# Minibinder design against the ATP synthase delta subunit

The target was atp16 from leotiomyceta, the delta subunit of the central stalk of mitochondrial F1F0 ATP synthase.

Target sequence: MANMITDINSVQVNISAESGDMGILSNHVPSIEQLRPGPIEIIEENGQTKKFFLAGGFAVVQPNSTLSINAVEGFPLEDFSSEAIKSQIGEAQKIAAGSGSEQDIAEAKIELEVLESLQAAMK

Starting minibinder, 64 residues: SREEEIERLAEERAEEQEEELREVAEELGYSDEEIEELVSKFERSIQKVRPRTLLRLSKKFNRQ

In the starting model, the binder's first two helices covered a largely hydrophobic patch formed by target I32, F58, V60 and V72. Its third helix ran past target P37, A55, I110 and V114 toward F75, F80 and I85, with the acidic E73 and E107 alongside. Every structure and binding outcome described here came from computational prediction, and none was measured. Each round edited the baseline, meaning the best binder design up to that point.

Round 1. The edits were L to I at position 38 and L to E at position 57, and predicted binding was weaker. Binder L38 had rested against target I32 and Q34, and binder L57 against target F80, A84 and I85. The variant could not be placed reliably. A charge in that nonpolar patch was a plausible cause, although neither edit was tested alone.

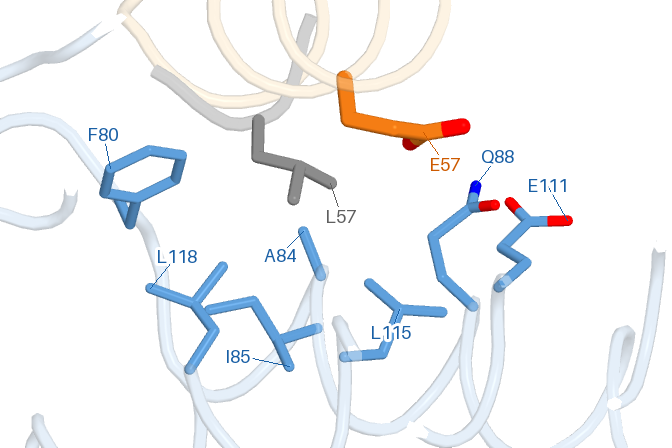
L to E at position 57 near target F80, A84 and I85, with the old side chain gray, the new one orange and target residues blue. Each close-up shows one of several predicted models, with close polar atoms joined by dashes; only those that persist from model to model count as bonds in the text.

Round 2. Changing L to N at position 21 and T to Y at position 53 gave a far poorer predicted binder. Binder L21 had covered target I32 and F58, while the backbone of binder T53 had hydrogen-bonded to target E73. No trustworthy arrangement emerged for the variant. Asparagine may have been too polar for the patch, or tyrosine too bulky for its space.

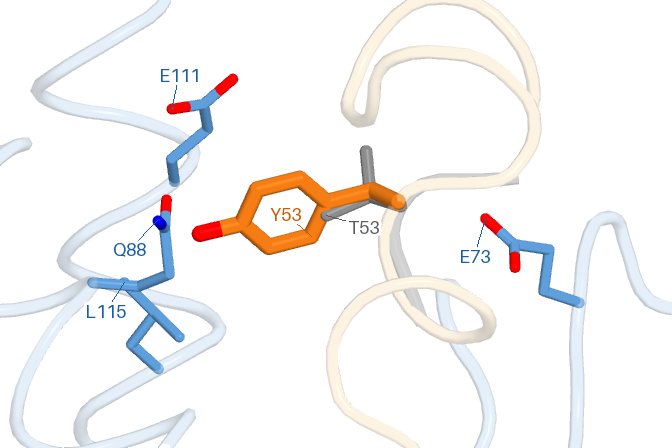
T to Y at position 53, with target E73, Q88, E111 and L115.

Round 3. With E to F at position 20 and V to Y at position 49, predicted affinity was about the same. The phenylalanine lay against target F58 and S68, where glutamate had only grazed the surface. The tyrosine kept target P37 and V114 and exchanged A55 for I110. Losses elsewhere, including binder L38's contacts with target Q34, may have offset the added packing.

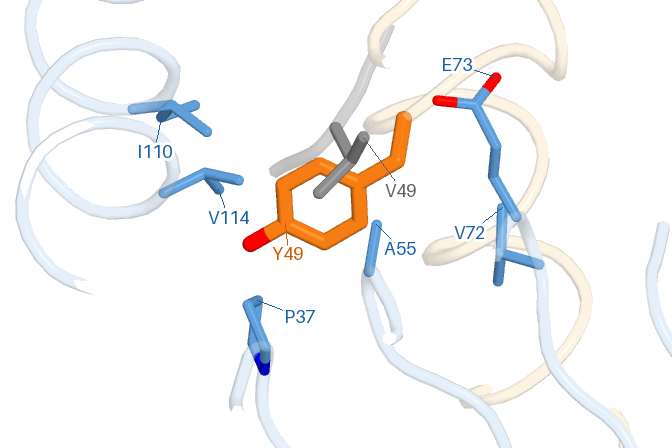
V to Y at position 49, with target P37, A55, I110 and V114.

Round 4. A single edit, F to Q at position 42, left predicted binding essentially unchanged. The ring had touched target G57, F58 and V72, whereas glutamine reached only G57. Binder Q17 picked up contact with target F58, which perhaps compensated for the missing ring.

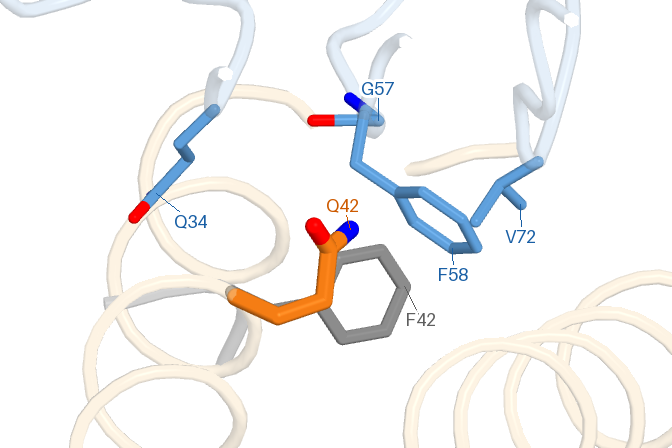
F to Q at position 42, with target Q34, G57, F58 and V72.

Round 5. The calculation was indifferent to R to K at position 56. Both side chains were positively charged and only brushed target A84, so the interface had little to gain or lose.

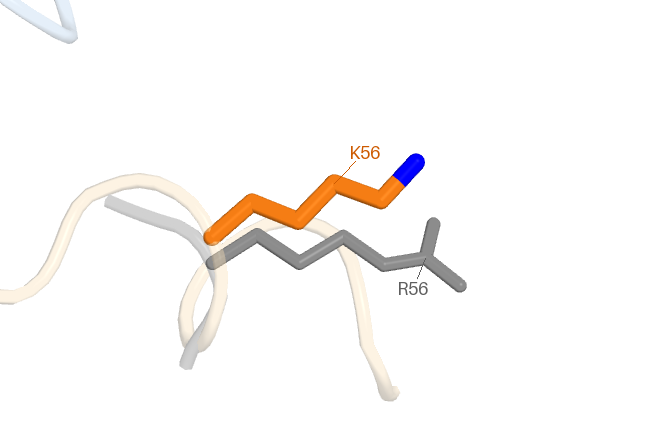
R to K at position 56, with no target residue close enough to be drawn.

Round 6. Pairing P to K at position 51 with L to V at position 55 produced a comparable predicted binder. The lysine gained contact with target V72. The shorter valine touched target E73 instead of F75 and lacked leucine's backbone hydrogen bond to E73. Binder S58 took up contact with target F75, so the changes may have balanced out.

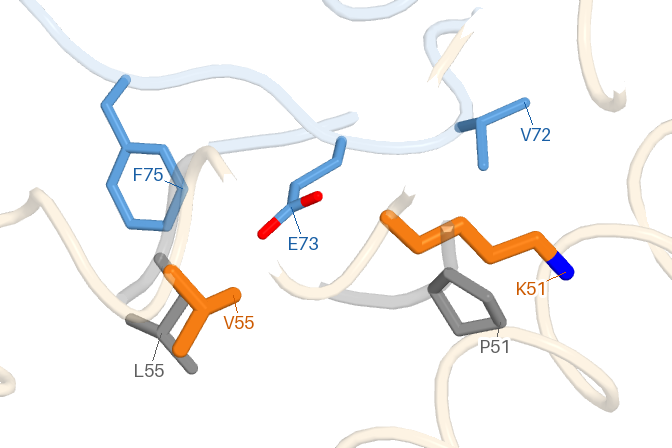
L to V at position 55 and P to K at position 51, with target V72, E73 and F75.

Round 7. The edits L to P at position 57 and K to E at position 59 lowered predicted affinity. The original residues had made backbone hydrogen bonds to target S81 and D79, respectively, and the variant had no dependable placement. Proline cannot donate a backbone hydrogen bond, and glutamate might have been repelled by target E78 and D79. Either could have contributed.

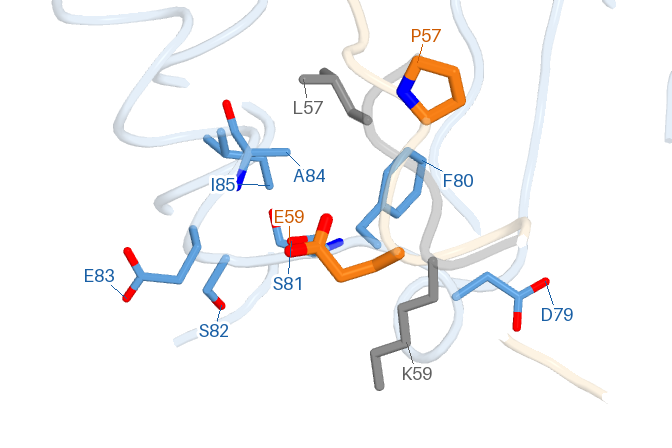
L to P at position 57 and K to E at position 59, laid onto the earlier design's pose beside target D79, F80, S81 and I85.

Round 8. After Q to R at position 17 and V to I at position 49, predicted binding was stronger. Binder R17 lay along target N70 and A71, giving up glutamine's hydrogen bond to the A71 backbone. Binder I49 met target V114 and L115, a suitable setting for a nonpolar side chain, where valine had met P37, A55 and V114. Binder R13 also gained a salt bridge to target E73 and a hydrogen bond to the V72 backbone. Neither edit could be credited alone, and both entered the baseline.

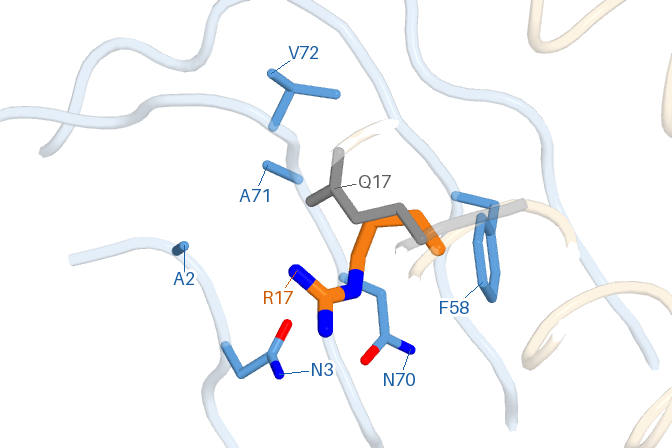
Q to R at position 17, with target N3, F58, N70, A71 and V72.

Round 9. Predicted affinity held steady with R to E at position 13 and I to L at position 46. Glutamate lost arginine's links to target A2 and E73 and scarcely reached V72, while leucine touched target V72 as isoleucine had. The new salt bridge from binder R13 therefore seemed dispensable, perhaps because binder L54 and L55 regained contacts with target E73.

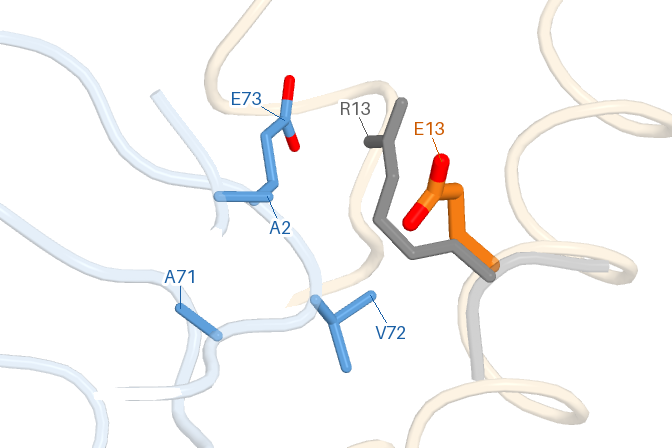
R to E at position 13, with target A2, A71, V72 and E73.

Round 10. The combination of A to G at position 14 and K to R at position 59 was disfavored by the calculation. Binder position 14 stayed at the fringe of target V72, and arginine kept lysine's contacts while adding a hydrogen bond to the target F80 backbone. These contacts did not explain the decline. Glycine's flexibility may have destabilized the first helix.

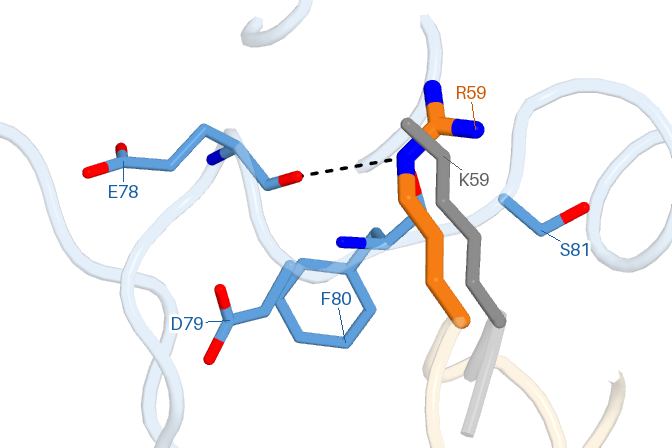
K to R at position 59, with target E78, D79, F80 and S81.

Round 11. Changing L to I at position 28 and L to Y at position 54 made little difference to predicted binding. Isoleucine stayed on target I32 and traded S31 for P30. Tyrosine preserved the contacts with target A55, F75 and F80 and added F53, suggesting that this aromatic pocket had room for a ring.

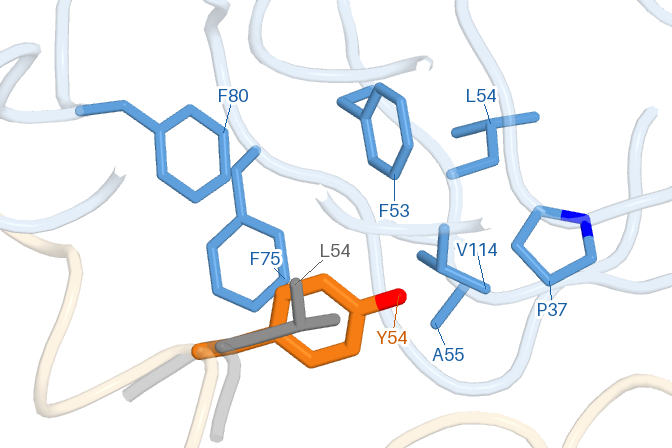
L to Y at binder position 54, with target F53, A55, F75 and F80.

Round 12. With R to L at position 17 and I to V at position 49, the design was about as likely to bind, by the model. Leucine covered target N70, A71 and V72, and valine returned to target P37, A55 and V114. Undoing one round 8 edit in this setting cost nothing evident, which hinted that packing at binder position 17 mattered more than charge. The baseline retained R17 and I49.

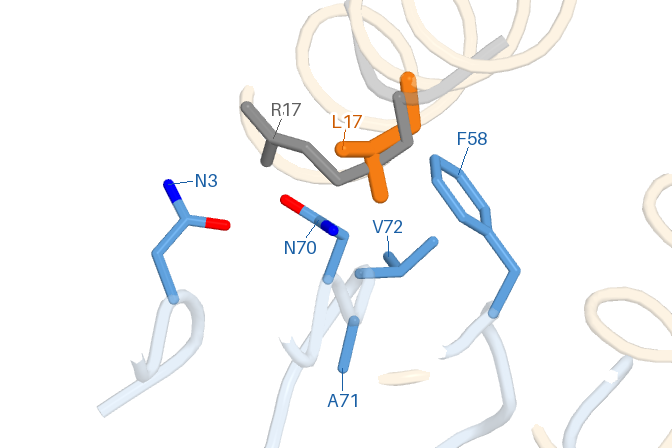
R to L at position 17, with target F58, N70, A71 and V72.

Round 13. The edits I to R at position 46 and P to A at position 51 made predicted binding far stronger. The binder shifted on the target. Its position 46 moved from target V72 to I110, its new alanine settled on target V72, and its I49 reached target E107 and I110. Proline had hardly touched the target, and removing it may have let the third helix adopt a better shape, while arginine plausibly suited the acidic surroundings of target I110. The two effects were not separated, and both edits were carried forward.

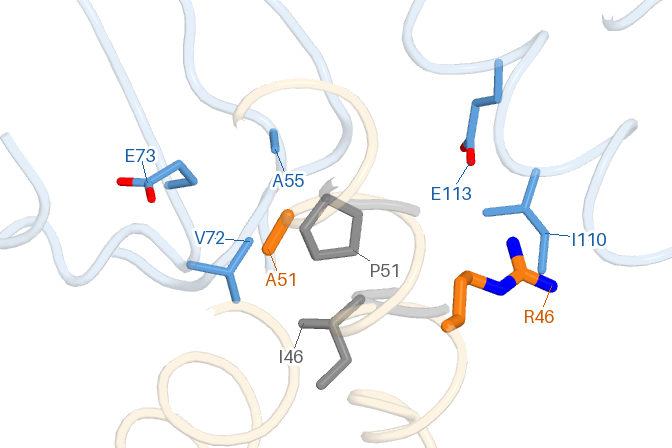
I to R at position 46 and P to A at position 51, with the old binder laid onto the new pose near target V72, E73, I110 and E113.

Round 14. Introducing L to Y at position 38 and Q to I at position 47 gave similar predicted affinity. Tyrosine kept the backbone hydrogen bond to target Q34 and added contact with I32, while isoleucine replaced glutamine against target V72. Binder K41 and F42 lost contact with target Q34 and G57, respectively, possibly cancelling any gain.

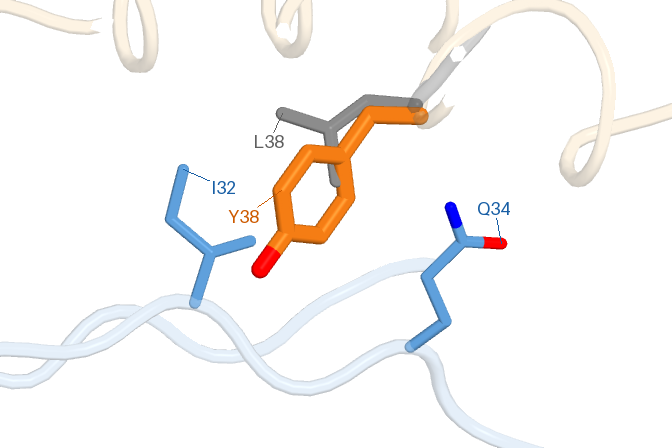
L to Y at position 38, with target I32 and Q34.

Round 15. With A to N at position 51 and L to F at position 57, the design became much less likely to bind, by the model. Asparagine made no stable contact where alanine had touched target V72. Phenylalanine kept target I85 but left F80 and A84 for Q88 and L115. The binder shifted, and its R46 came away from target I110. Asparagine's weaker helix preference or the ring's bulk could have upset the arrangement reached in round 13.

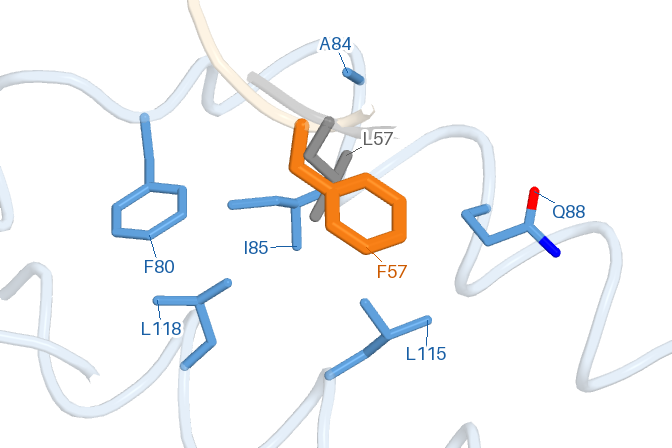
L to F at position 57, with target F80, A84, I85, Q88 and L115.

Round 16. The calculation neither favored nor disfavored R to I at position 56 with S to P at position 58. Isoleucine gave up a salt bridge to target E111, while proline kept target F75 and added F80. Binder R46 formed a salt bridge with target E113, which may have made up for the lost one.

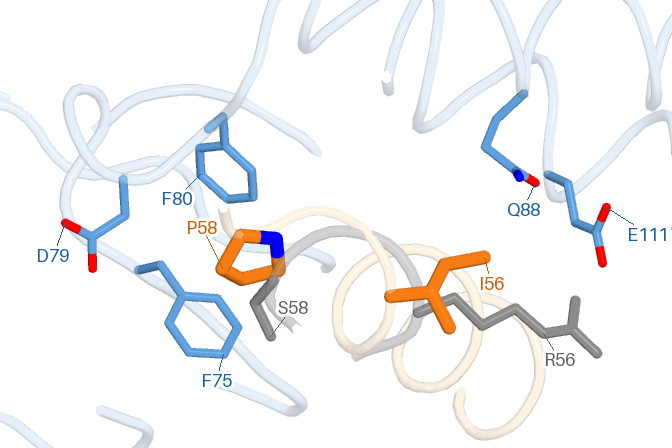
S to P at position 58 and R to I at position 56, with target F75, F80, Q88 and E111.

Round 17. Predicted binding stayed about level after A to Y at position 25 and R to V at position 50. Tyrosine lay on target I32 and hydrogen-bonded to Q34, where alanine had made little contact. Valine lost arginine's salt bridge to target E18 but still covered P37, A55 and V114. Either nonpolar contact sufficed at binder position 50, or the tyrosine compensated.

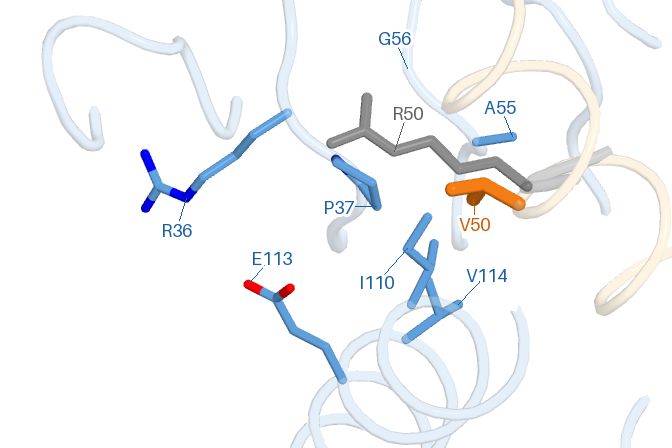
R to V at position 50, with target P37, A55, E113 and V114.

Round 18. Changing Q to K at position 47 and I to L at position 49 sharply lowered predicted affinity. Lysine found no lasting partner where glutamine had touched target V72. Leucine sat against target E111, V114 and L115 rather than E107 and I110, and binder R46 again lost target I110. The third helix appeared to have been seated differently, though either edit could have been responsible.

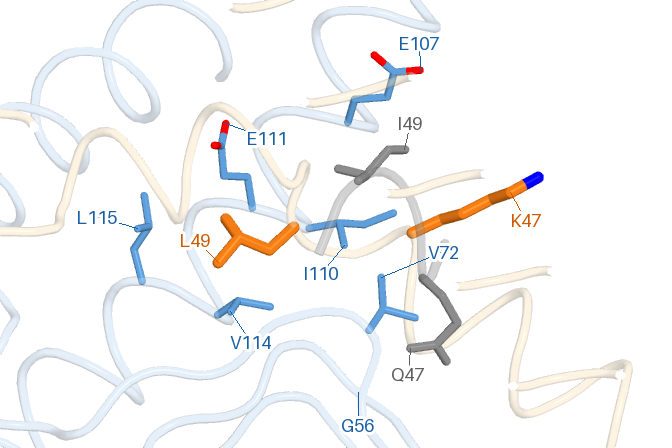
I to L at position 49 and Q to K at position 47, with target V72, E107, I110, V114 and L115.

Round 19. On its own, T to E at position 53 yielded a better predicted binder and joined the baseline. Glutamate kept threonine's contacts with target V114 and L115 and added E111, despite bringing two negative charges close together. Binder R46 gained a salt bridge to target E18, and binder L57 exchanged target A84 for L115. The local charges did not explain the gain, which may have come from the extra packing or these adjustments elsewhere.

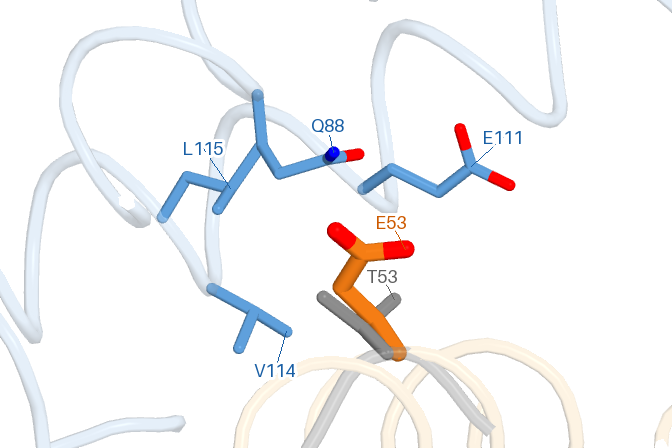
T to E at position 53, with target Q88, E111, V114 and L115.

The round 19 design was the best overall, with far stronger predicted binding than the start and a confidently modelled interface. It carried Q to R at position 17, I to R at position 46, V to I at position 49, P to A at position 51 and T to E at position 53.

Final sequence: SREEEIERLAEERAEEREEELREVAEELGYSDEEIEELVSKFERSRQKIRARELLRLSKKFNRQ

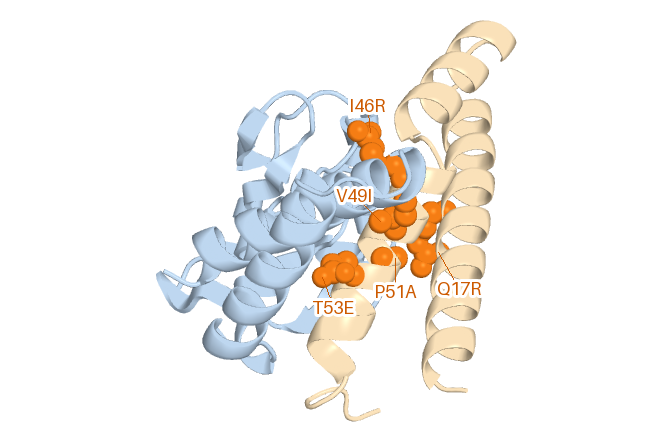
The whole final complex, with the target pale blue, the binder pale orange and the side chains that differ from the start as orange spheres.

The predictions favored nonpolar cover at both ends of the site. Binder L21, V24, L28 and Y30 gathered around target I32, while binder L54 and L57 occupied the region of target F75, F80 and I85. Binder position 54 also accepted tyrosine, and position 17 did about equally well with arginine or leucine along target N70 and A71.

Between those patches, the predictions favored arginine at binder position 46 together with alanine at 51, in a third helix that placed I49 against target I110 and Q47 against target V72. Binder R46, R50, R52 and R56 paired with the acidic target residues E18, E107, E111 and E113, although the arginines at 50 and 56 could each be replaced in a paired edit. Glutamate at binder position 53 was the only improvement isolated by a single edit.

The predictions disfavored every variant that replaced binder L57, as well as those carrying glycine at 14, asparagine at 21 with tyrosine at 53, asparagine at 51, or lysine at 47 with leucine at 49. All of these came from paired edits, so they marked choices to avoid without establishing which residue was at fault.